User: The target is the head-closure protein from unclassified Zobellviridae.

Target sequence: MLAFVSAYTEDNSFQTNNTLHNVLLGTMQTSLAHTSVEIGGVLGVYDGAIEASILVSSDEPKYYDDIKSRVLHAGIIYQQECVLFIDDDGKATLVFMDKDTPSVHGMADVKFNRPTCDHTDLGNGMFLVCDFS

Starting minibinder: SLEKFLRRLRKKKREMEEALGKSEERRKKIMKVFLPLLVRLLVFYPQFGSYFRRVFEKFAEKGEVSEEAVEALEELIEEVEREAERERRR

The predicted pose of the binder on its target:
């Protein structure tokens, strides 16, 4: 499972956003330090703007519910519109913090040219995208 | 750990080998389940990035598992094995 959440908001300066990102990253790392869950920062482009996100990931199902809970909670605390999950079958789910907005489902894919749509930079000229159509 | 990633990569390689000669749907499904593992390794072990790129490129060429994708995955596994061996010697 892959889980993505940002601490960035458009209302903050870039410097404030990076401070919040580092706080979120440190909080997740400390909270899950007793586990094999992998936590790191990634860069992406969302709505045309560069955004840092936290990737919280595991392939051990015993951690999946805890990861989902922590990522959803962070999405609410950091006033995010939504958070992204990619399951072990490559199915993407966009979960909105607004309870009245239903989740959107799609498939994860990798591109070899920087796309014009929302994406995550994986390095080595590869980009993670999700097709929700 | 790299040893844990090696076990998962080897398991995925066996699954890909078993999928060769199966239906197009089965071969495409194997690609989808492999993608999250490759993303994790790229993010947390970027030193293997060129090997990952080759595996993804082979999947992208046909949209499904192929002998070329299995060969690319074996090369990735061999490189991860070399790195794991170096880590054991430190």
């Amino acid at each position: 499972m892959l889980a993505f959440v940002s601490a960035y908001t458009e209302d903050n300066s870039f410097q404030t956003n990076n401070t919040l990102h580092n706080v979120l990253l440190g909080t997740m790392q400390t909270s899950l330090a007793h586990t094999s869950v992998e936590i790191g920062g990634v860069l992406g482009v969302y709505d045309g703007a560069i955004e840092a996100s936290i990737l919280v990931s595991s392939d051990e199902p015993k951690y999946y519910d805890d990861i989902k809970s922590r990522v959803l909670h962070a999405g609410i605390i950091y006033q995010q519109e939504c958070v992204l999950f990619i399951d072990d079958d490559g199915k993407a789910t966009l979960v909105f913090m607004d309870k009245d907005t239903p989740s959107v489902h799609g498939m994860a894919d990798v591109k070899f040219n920087r796309p014009t749509c929302d994406h995550t930079d994986l390095g080595n000229g590869m980009f993670l995208v999700c097709d929700f159509s | 750990s790299l040893e844990k990633f090696l076990r998962r990569l080897r398991k995925k390689k066996r699954e890909m080998e078993e999928a060769l000669g199966k239906s197009e749907e089965r071969r495409k499904k194997i690609m989808k389940v492999f993608l999250p593992l490759l993303v994790r390794l790229l993010v947390f072990y970027p030193q293997f990035g060129s090997y990952f790129r080759r595996v993804f490129e082979k999947f992208a060429e046909k949209g499904e598992v192929s002998e070329e994708a299995v060969e690319a995955l074996e090369e990735l596994i061999e490189e991860v094995e070399r790195e794991a061996e170096r880590e054991r010697r430190r």

Expert: Every structure and binding outcome discussed here is a computed prediction, and none comes from an experiment.

User: What does F56L do in the binder's third helix?

Expert: F56 rests against the target's V110, F112 and M126. With leucine there, the variant ranks about level with the starting design, which remains the template, the design each variant is built on and compared with. L56 keeps only the target's F112, so the ring's wider reach appears dispensable.

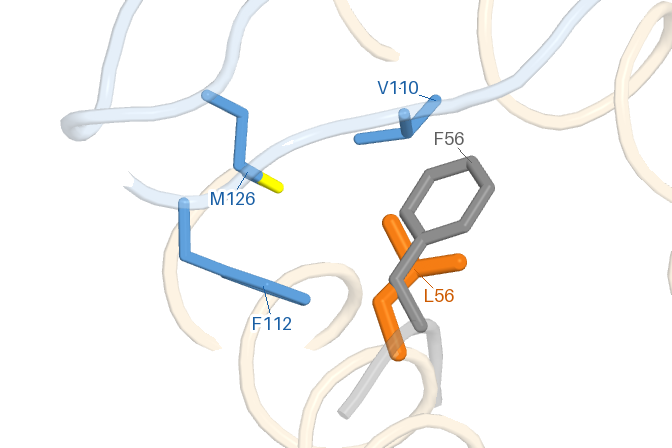
F56L beside target V110, F112 and M126, with the old side chain gray, the new one orange and target residues blue. Throughout, dashed lines are the polar contacts of just the one model drawn; the text follows the consensus of the predictions, so the two can differ.

User: What about K32T together with R40F, in helix 2?

Expert: K32 lies against target M107, while R40 contacts target L2, S57, S58 and D59 and forms salt bridges with E38 and D59. The pair is predicted to weaken binding and is dropped. T32 only grazes the target, and F40 meets target E38 and S57 without any salt bridge. Losing a positive charge beside two acidic residues is a plausible cause, though neither substitution is tested alone.

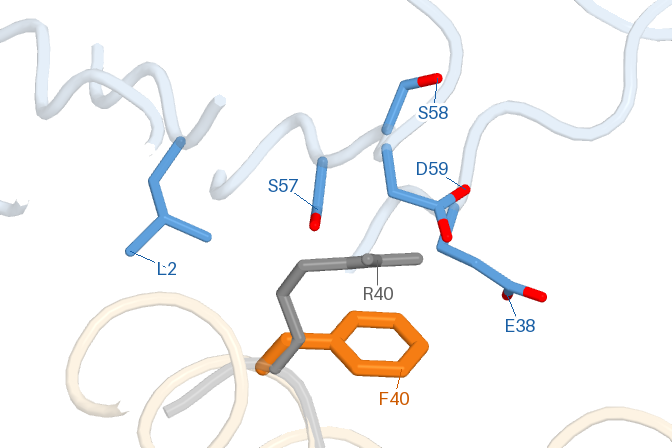
R40F with target L2, E38, S57, S58 and D59.

User: And L42V, further along that helix?

Expert: L42 sits on the target's L122 and M126. Predicted binding is essentially unchanged, so the template stays. Valine reaches both residues, suggesting that a smaller hydrophobic side chain is enough for this patch.

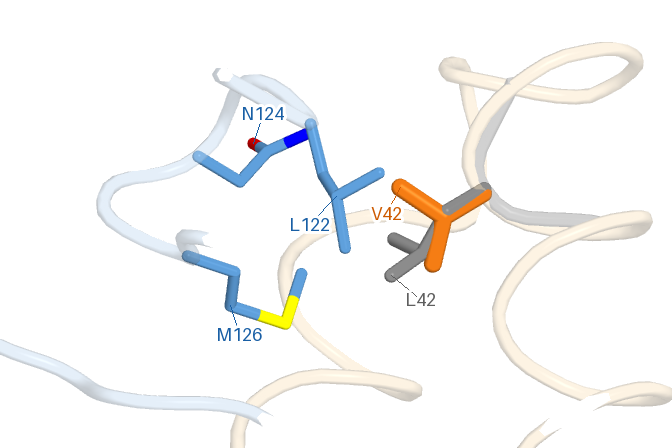
L42V near target L122, N124 and M126.

User: How does K4A in helix 1 fare?

Expert: K4 leans on target E60 and forms a salt bridge with it. The variant ranks about the same and is not adopted. Alanine has no lasting contact with the target, so this charge pair probably adds little, as is common where water competes for the charges.

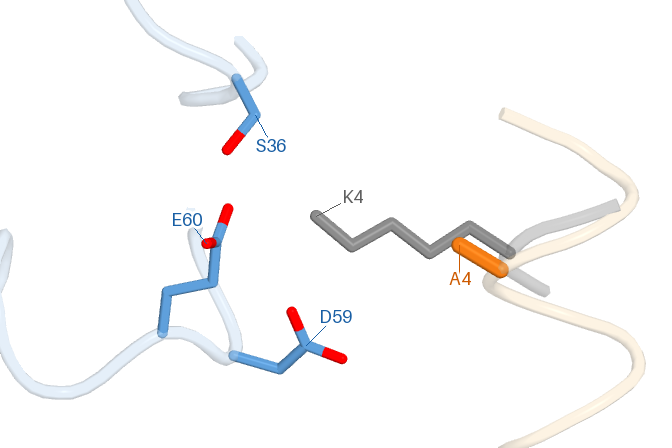
K4A with target S36, D59 and E60.

User: Suppose K32R is combined with S50E in helix 3.

Expert: K32 touches target M107, and S50 just brushes target N124. There is no clear predicted gain or loss, and the template stands. Both new residues repeat the old contacts, which may explain the tie, although binder R40 slips away from target S58.

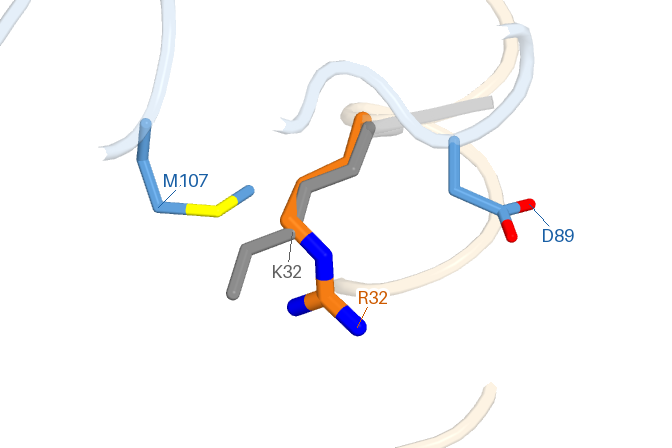
K32R beside target D89 and M107.

User: What happens with P36V in helix 2?

Expert: P36 nestles against the target's L2, D88 and G90. This substitution is predicted to strengthen binding, and the variant becomes the template. V36 contacts target L2 and I86, both hydrophobic strand residues. Valine may suit that surface better, and it restores the backbone hydrogen bond donor that proline denies a helix. The gain comes even though the binder loses K4's salt bridge to target E60, R8's packing against target D59 and V33's against target D89.

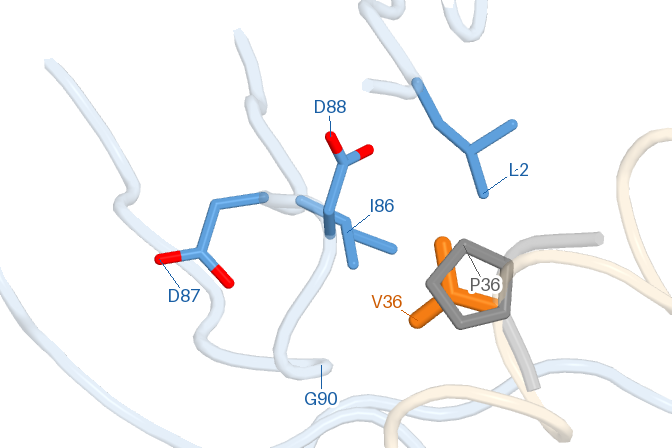
P36V among target L2, I86, D87, D88 and G90.

User: How about V33R in helix 2 with F52V in helix 3?

Expert: V33 only skims target D88 and D89, and F52 has no consistent partner on the target. The variant ranks higher, so both substitutions enter the template. R33 lies against target D89 and forms a salt bridge with it, while V52 stays off the interface. Elsewhere, binder K4 gains salt bridges to target D59 and E60, binder F5 picks up target E38, and binder F44 leaves target G40. Pairing arginine with an acidic loop is an appealing explanation, but its share cannot be separated from that of F52V.

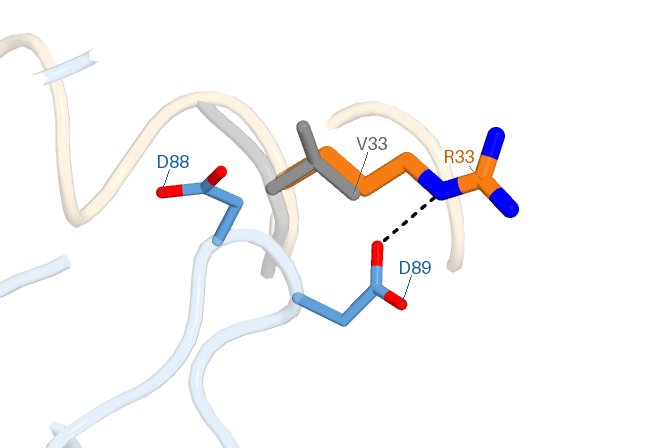
V33R beside target D88 and D89.

User: What if L42V is paired with E87R in helix 4?

Expert: L42 still covers target L122 and M126, whereas binder E87 makes no stable target contact. The ranking hardly moves, and neither substitution is kept. The valine now only brushes those two residues and R87 finds no partner, so close packing at binder position 42 seems unnecessary.

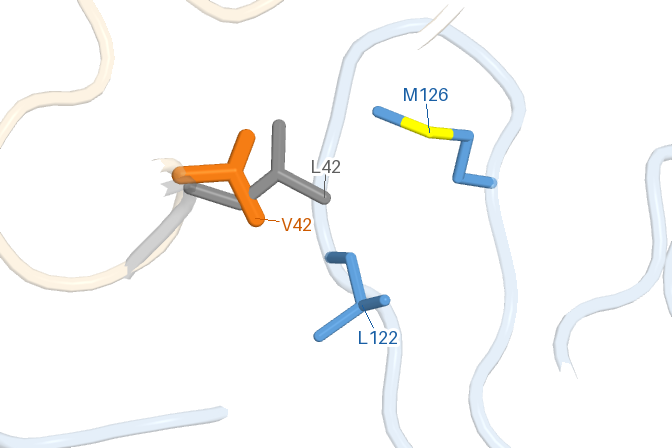
L42V with target L122 and M126.

User: And L42F with F44I, both in helix 2?

Expert: L42 meets target L122 and M126, and F44 spreads over the target's strand residues E38, I39, L55 and S57. The result is a large predicted loss, and the template is retained. F42 adds target G123 and N124 to the old contacts, but I44 holds only target E38. That glutamate also loses its contact with binder F5 and its salt bridge with binder R40. Isoleucine probably cannot cover the strands as a flat ring does, though crowding by F42 could contribute too.

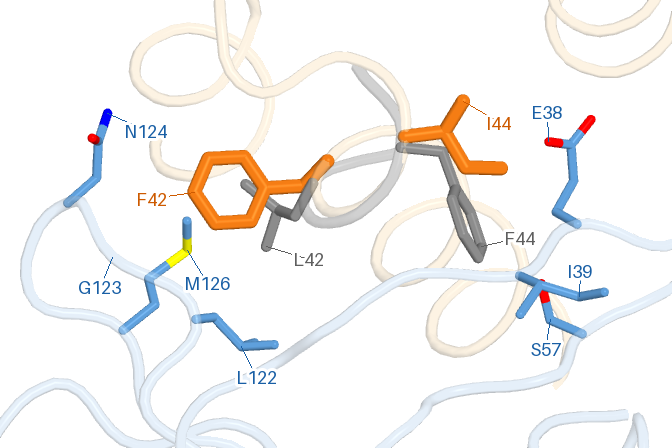
L42F and F44I with target E38, I39, S57, L122, G123, N124 and M126.

User: What comes of F5K in helix 1 plus E57V in helix 3?

Expert: F5 rests on target E38, and E57 on target F112. This variant ties with the template and is set aside. K5 forms a salt bridge with target E38, and V57 keeps target F112. Binder R8 also settles against target D59, and binder R53 gains a hydrogen bond to the backbone of target G125. The contacts do not explain why these additions bring no gain.

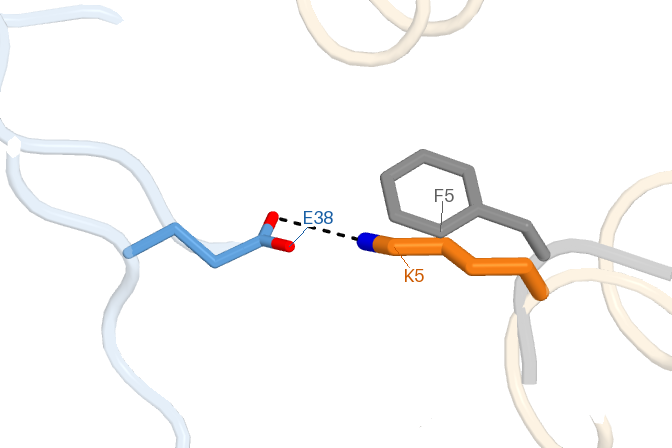
F5K beside target E38.

User: How does V36F with F44Y compare?

Expert: In the current template, V36 touches target L2 and D88, and F44 covers target E38, I39, L55 and S57. The variant ranks lower and is not carried forward. F36 reaches target L2, I86, G90 and A108, while Y44 hydrogen bonds to target S57 and the backbone of E38 and L55. However, binder R33 loses its packing against target D89, and binder L35 loses target A108 and D109. The bulky F36 may displace its neighbors, or burying the tyrosine hydroxyl may cost more than its hydrogen bonds return.

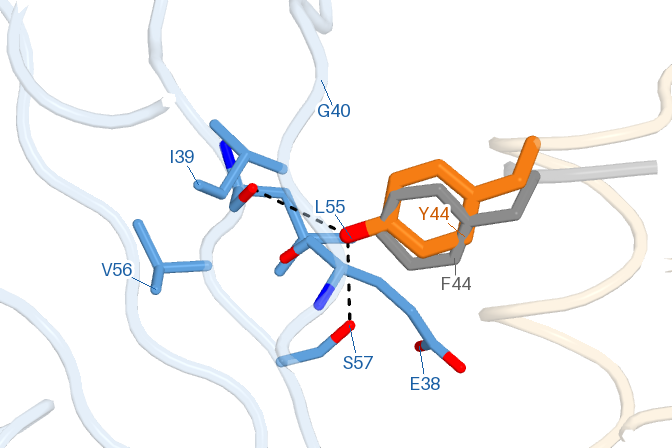
F44Y among target E38, I39, G40, L55, V56 and S57.

User: What about P46N, in the loop after helix 2?

Expert: P46 makes only glancing contact with target N124. Predicted binding holds steady, and the template keeps its proline. Asparagine is just as peripheral, which probably accounts for the result.

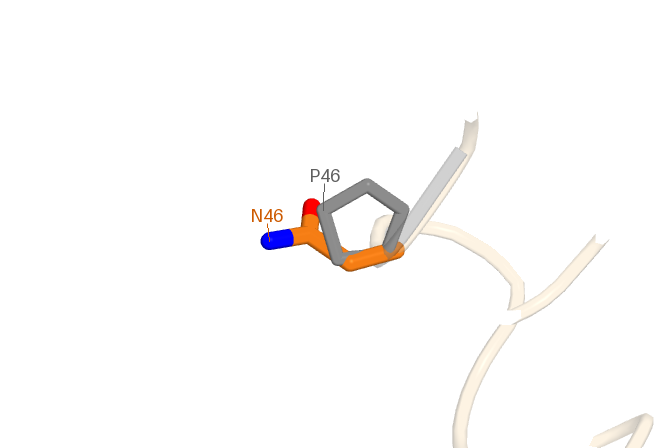
P46N, with no target residue near enough to be drawn.

User: What does K32R do by itself?

Expert: K32 now only grazes target D89, A108 and D109. The variant ranks alongside the template, so lysine stays. R32 settles against target M107, but that contact seems to be worth little, and either long, positively charged side chain serves.

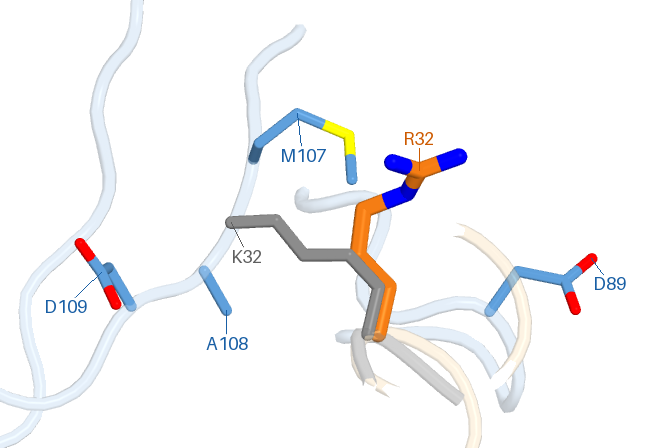
K32R near target D89, M107, A108 and D109.

User: And L42V alone on this template?

Expert: L42 starts against target L122 and M126. Binding is predicted to be much the same, and leucine is retained. The valine keeps target L122, while binder V52 takes up contact with target M126, perhaps making up for the shorter side chain.

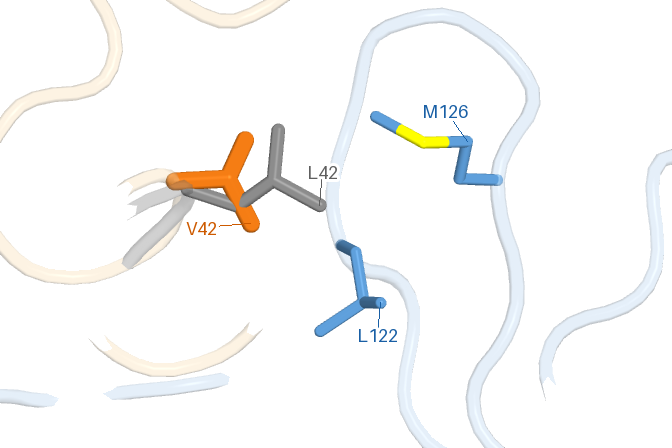
L42V beside target L122 and M126.

User: How does S50E fare on its own?

Expert: S50 lightly touches target N124. The substitution makes no appreciable difference to the ranking and is left out. Glutamate touches the same residue just as lightly, and its charge apparently finds nothing on the target to pair with.

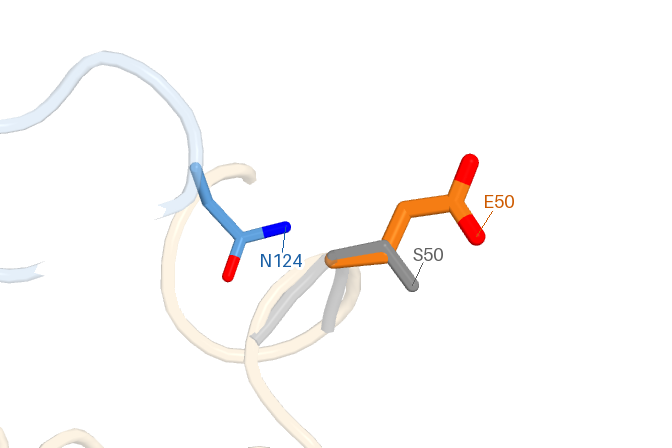
S50E near target N124.

User: What is the effect of V39I in helix 2?

Expert: V39 sits against the target's L2 and L122. The variant ranks neither clearly higher nor lower, leaving the template unchanged. I39 keeps both and adds target V110, while binder L35 loses target D109. The site seems to have room for an extra carbon without rewarding it.

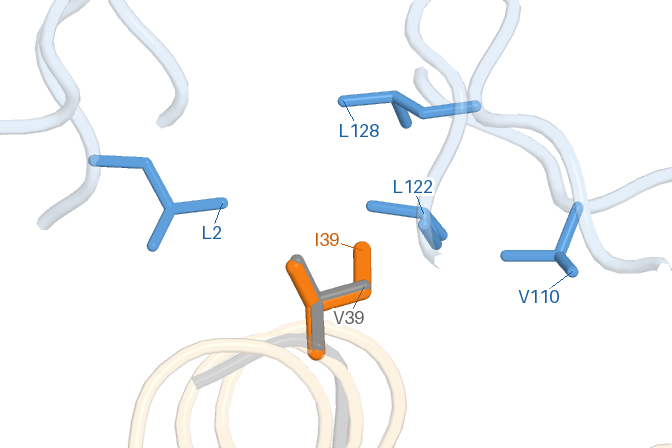
V39I among target L2, V110, L122 and L128.

User: And V36L?

Expert: V36 contacts target L2 and D88. Predicted binding is comparable, so valine stays. L36 reaches target M1, L2 and I86, but binder R40 loses its hydrogen bond to target S57 and its contact with S58, and binder F44 shifts from target S57 to G40. These gains and losses may roughly cancel.

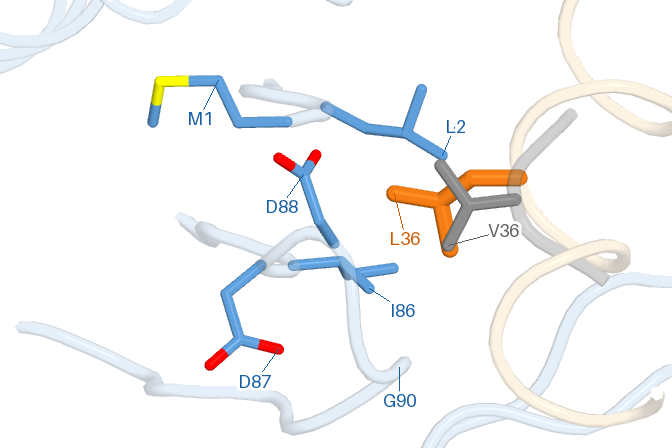
V36L with target M1, L2, I86, D87, D88 and G90.

User: What happens when L35V and V39H are combined in helix 2?

Expert: L35 lies along target A108, D109 and V110, and V39 against target L2 and L122. The pair is predicted to weaken binding greatly and is discarded. No reliable binding arrangement emerges, so there are no new contacts to describe. A polar histidine probably fits poorly among leucines, and valine may be too short at binder position 35, but either or both could be responsible.

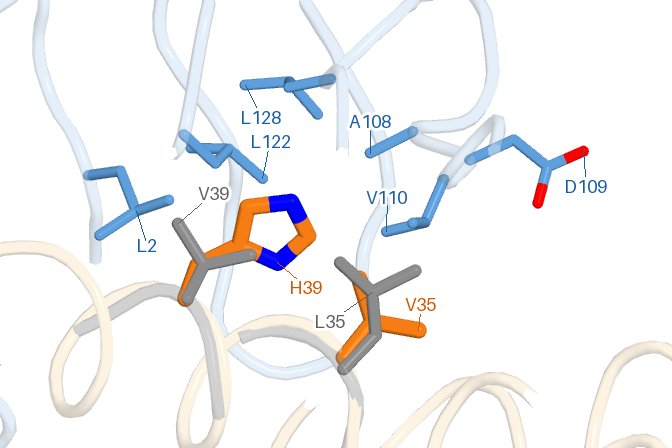
L35V and V39H with target L2, A108, D109, V110, L122 and L128.

User: Which design comes out best overall?

Expert: It is the template carrying P36V, V33R and F52V, which ranks far higher than the starting design and has a confidently predicted interface.

Its sequence: SLEKFLRRLRKKKREMEEALGKSEERRKKIMKRFLVLLVRLLVFYPQFGSYVRRVFEKFAEKGEVSEEAVEALEELIEEVEREAERERRR

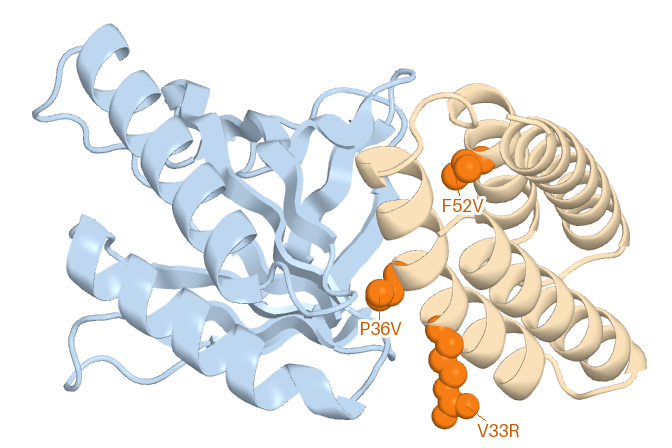
The whole final complex, with the target pale blue, the binder pale orange and the side chains that differ from the start as orange spheres.

User: So what does this target want from a binder?

Expert: The predictions favor a helix that lays hydrophobic side chains across the target's strands. Binder L35 covers target A108 to V110, V36 and V39 meet target L2, V43 sits on the target's V42 and L55, and F44 spans target E38, I39, L55 and S57. On the binder, position 36 does better with valine than proline and accepts leucine, 39 takes valine or isoleucine, and 42 takes leucine or valine.

Around that core, the favored design places positive charges by acidic residues, with binder R40 at target E38 and binder R33 at target D89, although the evidence for each comes from paired substitutions. Helix 3 covers target F112 and M126 and tolerates F56L or E57V, and binder positions 4, 5, 46 and 50 also look forgiving.

The predictions disfavor L35V with V39H and L42F with F44I most strongly, followed by K32T with R40F and V36F with F44Y. The cautious reading is to keep the binder's L35, R40 and F44, avoid a polar residue at 39, and be wary of aromatic rings at 36 and 42, even when they add contacts.